# Nanobody mutations against a winged helix-turn-helix protein

The target is a winged helix-turn-helix domain-containing protein from Alicyclobacillus tolerans.

Target sequence: MIESYTLSLGDDCILDVVGETLIKDGISIRLSRIQCRILHYMAEHLGQPVTNEELMQYVWGNESTVTKRELYVYINRIRKRLEQDYRHPQYLFSLRGLGYVLYPRAIKEAH

Starting nanobody, numbered sequentially along the chain: QVQLVESGGGLVQAGGSLRLSCAASGALSRFYSMTWFRQAPGKEREFVAAVTVSTGSTTYLPSVKGRFTISRDNAKNTVYLQMSSLKPEDTAVYYCGGLYKRDSGESPYGVYWGQGTQVTVSS

Co-folded model of the target and the binder:
């Protein structure tokens, strides 16, 4: 059995990879398996662009028929959970023609 | 606290050039990466270019690769975006962002954003 595995996504924002849960502002938000895998890969590359091809290979493997358009649907679903307004993302940005980048949530100043 | 101030925007004809500056109020070595984003009215903010401060490694949006160059001057704590062969599609507010490591807090990273500078490319 795999123990708990969590990754910080910034201020008051934690991904529980094993629990497939986003903990934001103290509130637990369930993620689908696919949403969690996408967010997990991006969290391992926080602040670094990741390509559509890297994400799709990680999530669905080399022989998948999943398209970039389908990936965009999942990205928007993640944004609805992560962003204040998913139509105006502040953390999960698109790089048209390349992929995506996830920035850490920043709502508090460090001491 | 670090502040980022963009400058160098303006009105330019298609095919023209501009250089944007992003002046940081502290040492660039505090940042892991410096990034330019842009946002046109009614559209998502989109990534344009980034540089990893320690290595100088760069990444560009494919539609601007070969036309835009990101660079830095560590002595002036400034990041630049040299834009050439400008197109009307490049019209947007350009923002500078800095990903930095925190000394403490809940997250190991934070981001500072500038206020933006307007670039308008006329046909």
């Amino acid at each position: 059995m795999i123990e708990s595995y969590t990754l910080s996504l910034g201020d008051d924002c934690i991904l529980d990879v094993v629990g497939e849960t986003l903990i934001k502002d103290g509130i637990s938000i369930r993620l689908s398996r696919i949403q969690c895998r996408i967010l997990h890969y991006m969290a391992e590359h926080l602040g670094q662009p990741v390509t559509n091809e890297e994400l799709m290979q990680y999530v669905w493997g080399n022989e998948s028929t999943v398209t970039k358009r389908e990936l965009y649907v999942y990205i928007n679903r993640i944004r609805k959970r992560l962003e204040q307004d998913y139509r105006h993302p502040q953390y999960l940005f698109s790089l048209r023609g390349l992929g995506y980048v996830l920035y850490p949530r920043a709502i508090k100043e460090a001491h | 606290q670090v502040q980022l101030v963009e400058s160098g925007g303006g009105l330019v004809q298609a095919g023209g050039s501009l250089r944007l500056s992003c002046a940081a109020s502290g040492a660039l070595s505090r940042f892991y990466s410096m990034t330019w984003f842009r946002q046109a009215p009614g559209k998502e903010r989109e990534f344009v270019a980034a540089v990893t401060v320690s290595t100088g490694s760069t990444t560009y949006l494919p539609s601007v690769k070969g036309r835009f160059t990101i660079s830095r001057d560590n002595a002036k704590n400034t990041v630049y975006l040299q834009m050439s062969s400008l197109k009307p599609e490049d019209t947007a507010v350009y923002y500078c962002g800095g990903l930095y490591k925190r000394d403490s807090g809940e997250s190991p990273y934070g981001v500072y954003w500038g206020q933006g500078t307007q670039v308008t490319v006329s046909s």

All structures and binding outcomes here are computational predictions, and none comes from an assay.

## Isoleucine in place of Thr35, leucine in place of Ser104, histidine in place of Ser107

The predicted result for this variant is a loss of binding relative to the starting design, which remains the baseline. Originally, CDR1 Thr35 hydrogen-bonds to target Tyr103, while in CDR3 Ser107 rests against target Gly10 and Ser104 has no stable partner. The variant cannot be placed reliably, leaving the cause unresolved.

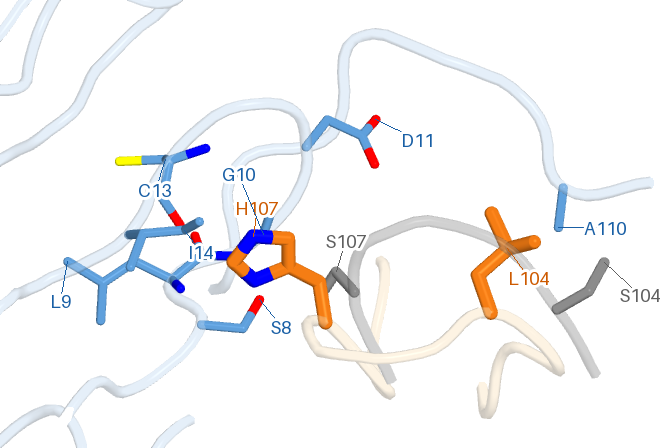
Histidine in place of Ser107 and leucine in place of Ser104, overlaid on the baseline pose near target Gly10 and Asp11, with old side chains gray, new ones orange and target residues blue. Dashes in these pictures mark polar contacts in a single prediction; the text follows the consensus of the predictions, so the two can differ.

## Lysine in place of Tyr32, proline in place of Ser104, arginine in place of Pro108

Modelling marks this variant as probably a better binder, and it becomes the baseline. In CDR1, Tyr32's hydrogen bond to target Gln48 gives way to glancing lysine contacts with target Leu46 and Gln48. Neither new CDR3 residue holds a contact. The pose shifts, separating binder Glu106 from target Asp12, so reduced charge repulsion may contribute.

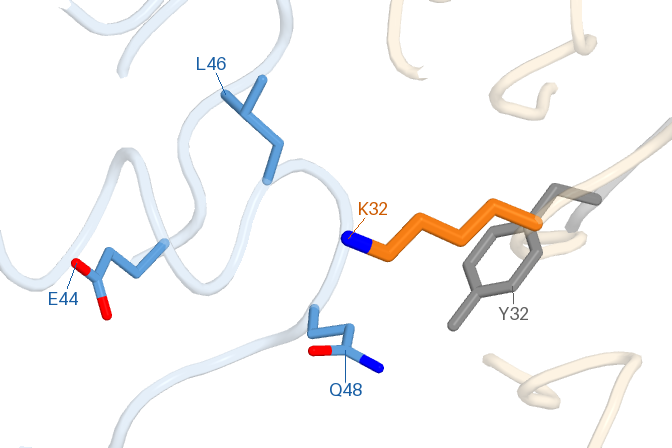
Lysine in place of Tyr32, near target Glu44, Leu46 and Gln48.

## Threonine in place of Lys32, tyrosine in place of Leu99, valine in place of Tyr109

These mutations are expected to weaken the complex greatly. In the baseline CDR3, Leu99 lies against target Leu46 and Pro104, and Tyr109 grazes that proline. A larger, more polar residue at 99 may suit this nonpolar patch poorly, but no dependable structure confirms it.

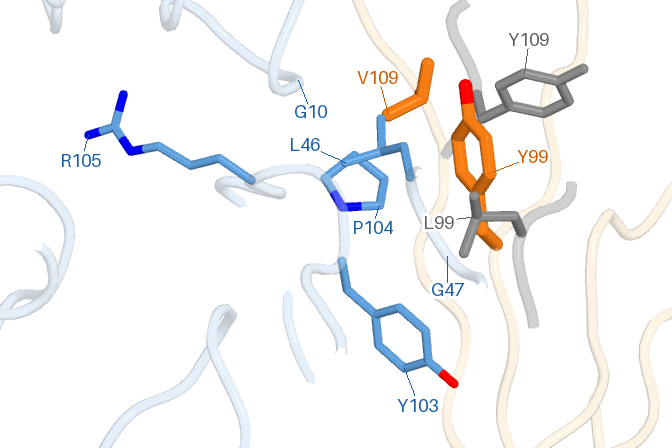
Tyrosine in place of Leu99 and valine in place of Tyr109, near target Leu46 and Pro104.

## Leucine in place of Ser33, glutamate in place of Thr52, tyrosine in place of Arg102

In silico, affinity declines sharply. Baseline Ser33 (CDR1) and Thr52 (CDR2) brush target Gly47 and Gln48, respectively, while Arg102 (CDR3) forms a salt bridge with target Asp11. Tyrosine cannot supply that charge, although the variant's uncertain placement prevents a firm explanation.

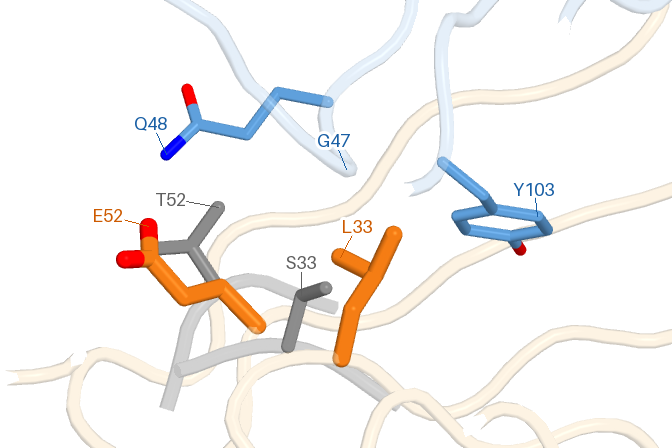
Leucine in place of Ser33 and glutamate in place of Thr52, near target Gly47 and Gln48.

## Aspartate in place of Ser33, glutamate in place of Thr52, tryptophan in place of Tyr109

Computed binding shows a large loss relative to the baseline. All three original residues touch the target only lightly, and no reliable arrangement emerges for their replacements. Two added carboxylates or the bulkier ring may be hard to accommodate.

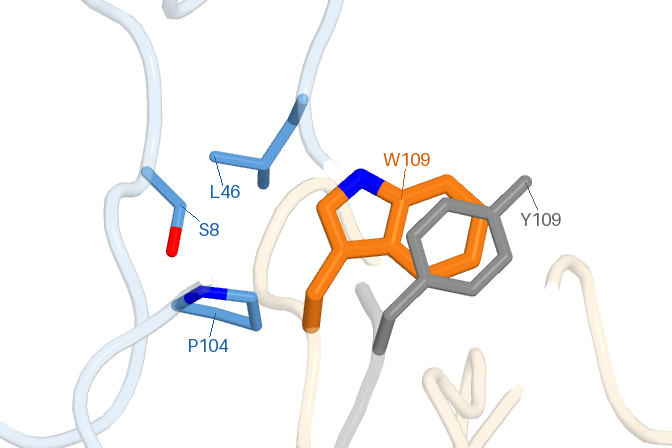
Tryptophan in place of Tyr109, near target Ser8, Leu46 and Pro104.

## Asparagine in place of Tyr109

By prediction, this variant is probably a worse binder. Asn109 skims several target residues beyond Pro104, but binder Arg102 loses its salt bridge to target Asp11, and binder Val111 leaves target Pro104. The tyrosine ring may therefore help position CDR3.

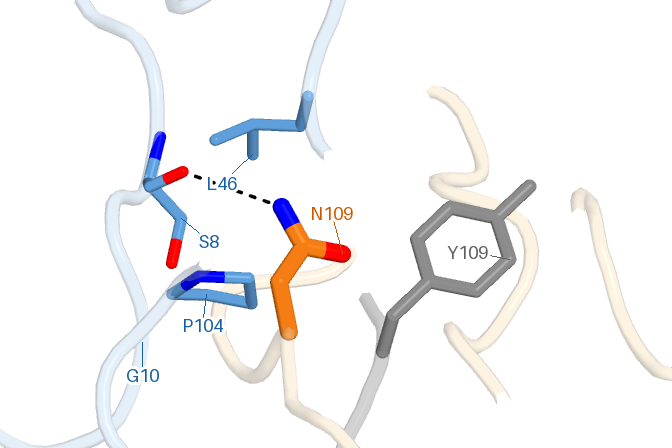
Asparagine in place of Tyr109, near target Ser8, Gly10, Leu46 and Pro104.

## Tyrosine in place of Ser33, phenylalanine in place of Leu99, asparagine in place of Val111

This combination is expected to weaken the complex substantially. Baseline Val111 in CDR3 sits against target Tyr103, Pro104 and Ala106, and binder Leu99 shares that proline. Added polarity or bulk could disturb this packing, though the variant's geometry is too uncertain to tell.

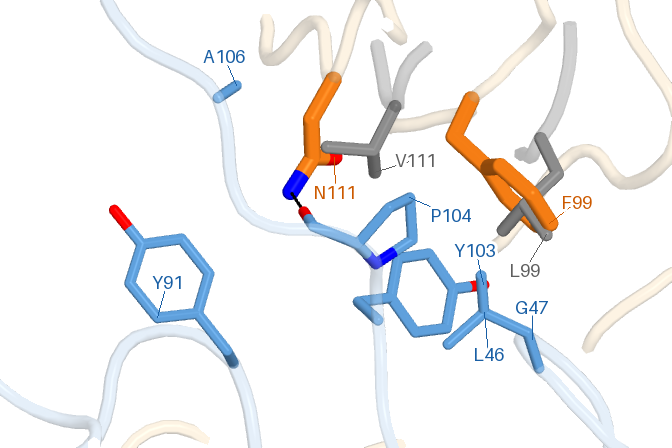
Asparagine in place of Val111 and phenylalanine in place of Leu99, near target Tyr103 and Pro104.

## Proline in place of Tyr100, leucine in place of Gly105, arginine in place of Ser107

Modelled affinity improves greatly, and all three CDR3 mutations enter the baseline. None of the old residues holds a contact, and among the new ones only Arg107 grazes target Asp11. Elsewhere, binder Arg108 gains packing with target Asp11 and Ile107, and framework Phe47 with target Val101, while binder Glu46 and Arg102 lose salt bridges. The benefit may be indirect, with proline's rigidity and the removal of glycine reshaping the loop.

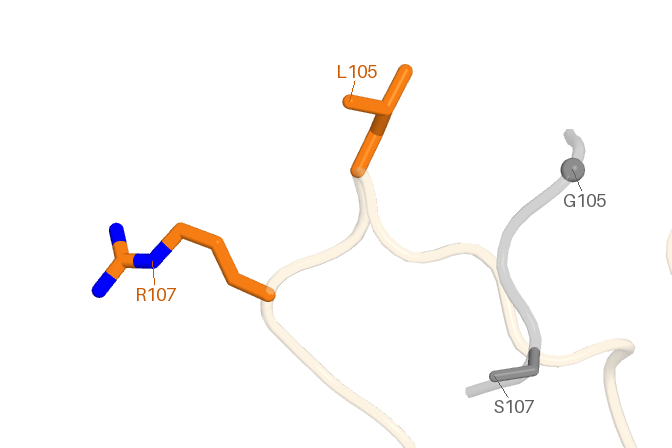
Arginine in place of Ser107 and leucine in place of Gly105, with no target residue near enough to draw.

## Glycine in place of Arg107, glycine in place of Tyr109, tryptophan in place of Val111

The predicted result is a large loss of binding. In the baseline, Tyr109 now makes backbone hydrogen bonds with target Asp11, as binder Val111 does with target Arg105 and Ile107. Flexible glycines and a bulky tryptophan could disrupt this pairing, but the variant yields no trustworthy pose.

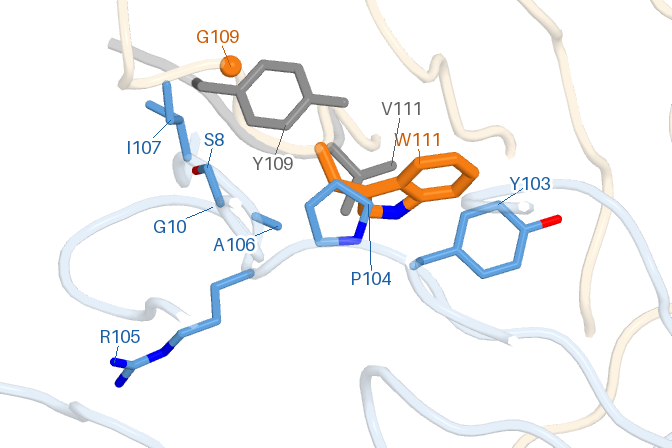
Tryptophan in place of Val111 and glycine in place of Tyr109, near target Pro104, Arg105 and Ile107.

## Serine in place of Arg30, glycine in place of Arg107, threonine in place of Arg108

Computation rates this variant as probably a worse binder. CDR1 position 30 has no lasting contact either way, and binder Gly107 loses arginine's light touch on target Asp11. Binder Thr108 still meets target Ile107 but gives up the packing and salt bridge with that aspartate, a plausible source of the decline.

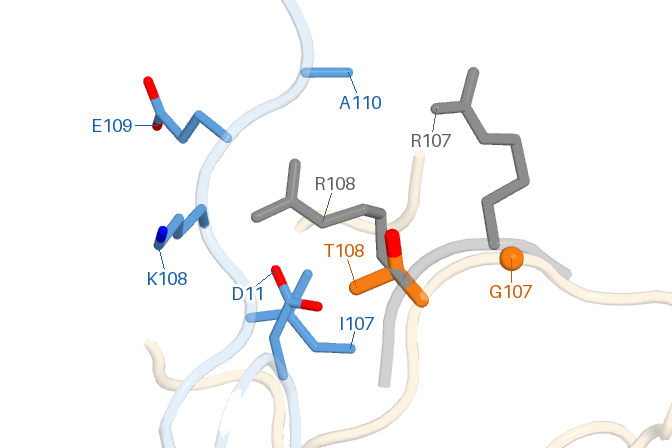
Threonine in place of Arg108 and glycine in place of Arg107, near target Asp11 and Ile107.

## Tryptophan in place of Tyr112

This CDR3 mutation is expected to weaken the complex severely. Both rings lie against target Ile107, but binder Arg108 loses its packing with target Asp11. The larger ring may displace the loop, although the contacts do not explain so large an effect.

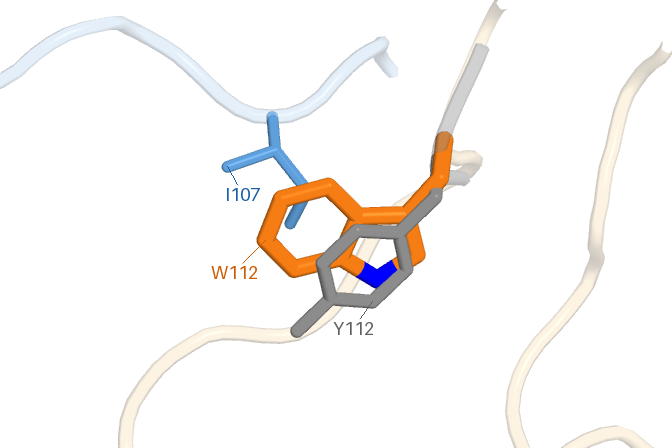
Tryptophan in place of Tyr112, beside target Ile107.

## Phenylalanine in place of Thr35

In silico, affinity is on par with the baseline, which keeps threonine. Phe35 retains the packing against target Tyr103 but cannot form the hydrogen bond. Either that bond contributes little or the larger nonpolar surface compensates.

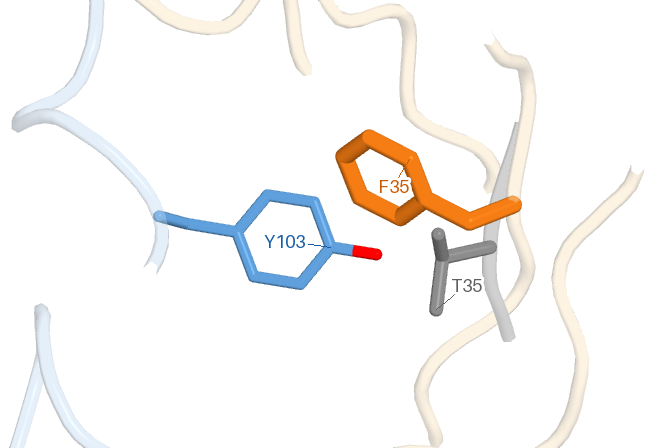
Phenylalanine in place of Thr35, beside target Tyr103.

## Isoleucine in place of Leu99

Predicted binding shows a gain, and Ile99 joins the baseline. Its packing extends from target Pro104 alone to Leu46, Gly47 and Tyr103 as well, suggesting that branching nearer the backbone fits this patch better. Binder Lys32 and Ser33 gain hydrogen bonds to the backbone of target Glu44 and Gly47, respectively, although binder Leu61 and Arg108 lose some packing.

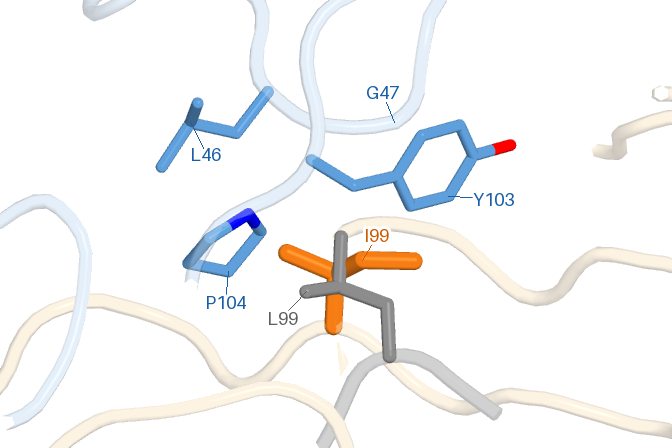
Isoleucine in place of Leu99, near target Leu46, Gly47, Tyr103 and Pro104.

## Isoleucine in place of Lys32, serine in place of Thr59, serine in place of Tyr112

As modelled, this variant is probably a far worse binder. Ile32 lacks lysine's amine, and the CDR1 hydrogen bonds to target Glu44 and Gly47 disappear. Binder Ser112 loses contact with target Ile107, whereas CDR2 Ser59 still meets target Pro49. The losses in either CDR1 or CDR3 could be responsible.

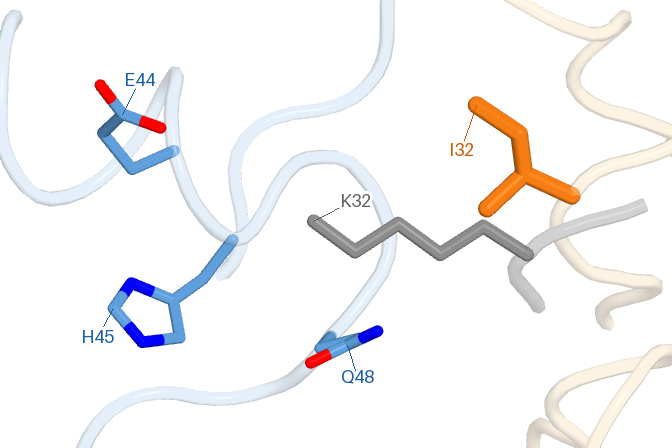
Isoleucine in place of Lys32, near target Glu44, His45 and Gln48.

## Tyrosine in place of Ser33, phenylalanine in place of Tyr109, asparagine in place of Tyr112

These mutations are expected to weaken the complex greatly. Binder Tyr33 hydrogen-bonds to target Gln48 instead of Gly47, and binder Lys32 loses its bond. In CDR3, Phe109 keeps its packing but loses the backbone bonds with target Asp11, while Asn112 scarcely reaches target Ile107. The damage may be cumulative.

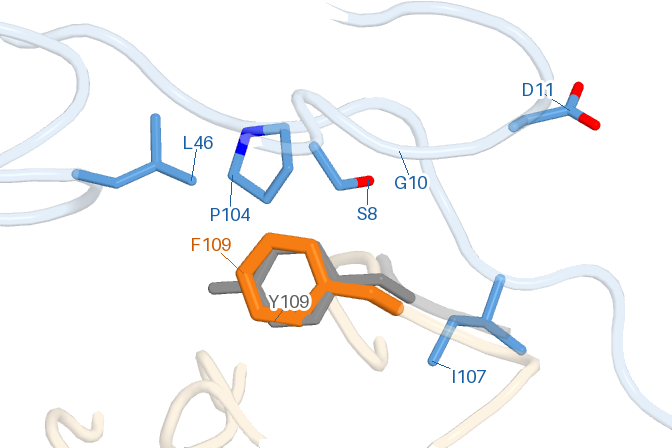
Phenylalanine in place of Tyr109, near target Ser8, Asp11, Leu46 and Pro104.

## Histidine in place of Tyr112

Computed affinity roughly matches the baseline, so tyrosine stays. His112 preserves the contact with target Ile107, suggesting that a single ring suffices here.

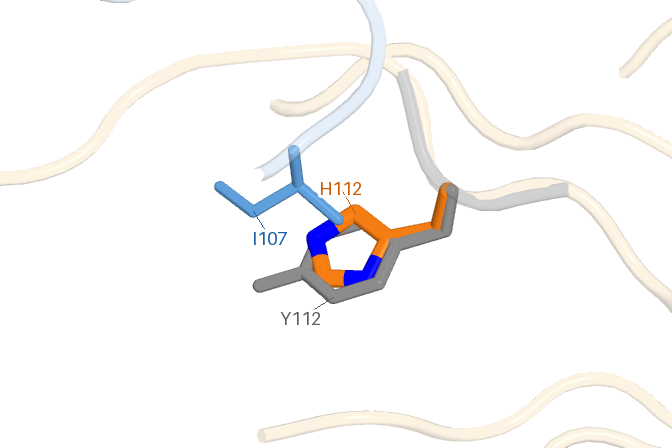
Histidine in place of Tyr112, beside target Ile107.

## The final design and the target's preferences

The best design is the Ile99 variant, which also carries Lys32, Pro100, Pro104, Leu105, Arg107 and Arg108. It is predicted to bind far better than the starting nanobody, with a confidently modelled interface.

Final sequence: QVQLVESGGGLVQAGGSLRLSCAASGALSRFKSMTWFRQAPGKEREFVAAVTVSTGSTTYLPSVKGRFTISRDNAKNTVYLQMSSLKPEDTAVYYCGGIPKRDPLERRYGVYWGQGTQVTVSS

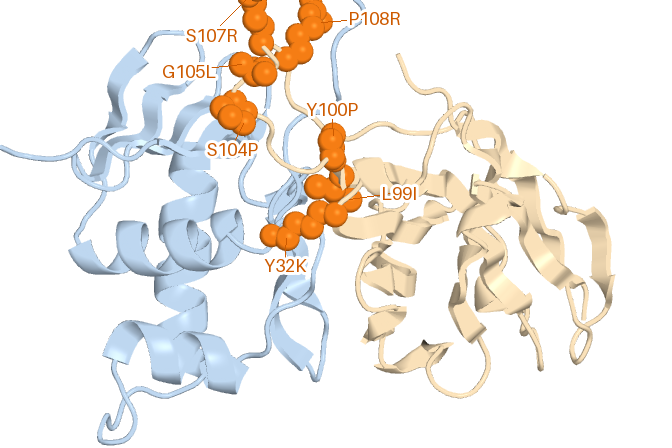
The final complex, with the target pale blue, the binder pale orange and side chains that differ from the start as orange spheres.

The predictions favor nonpolar packing over target Leu46, Tyr103 and Pro104, supplied by binder Ile99, Tyr109 and Val111. The latter two also pair with the target backbone. Binder Phe37, Phe47 and Trp113 extend the packing from the framework, and position 35 accepts threonine or phenylalanine.

Around this core, the favored binder has Arg108 paired with target Asp11, tyrosine or histidine at 112 against target Ile107, and Lys32 and Ser33 donating hydrogen bonds to the target backbone. Binder Pro100, Leu105 and Arg107 help as a group, possibly through loop shape.

The predictions argue most directly against asparagine at binder position 109 and tryptophan at 112. Combined mutations also suggest avoiding aromatic rings at 99, polar or bulky residues at 111, larger residues at 33, glutamate at 52, and removal of the positive side chains at 32 and 108.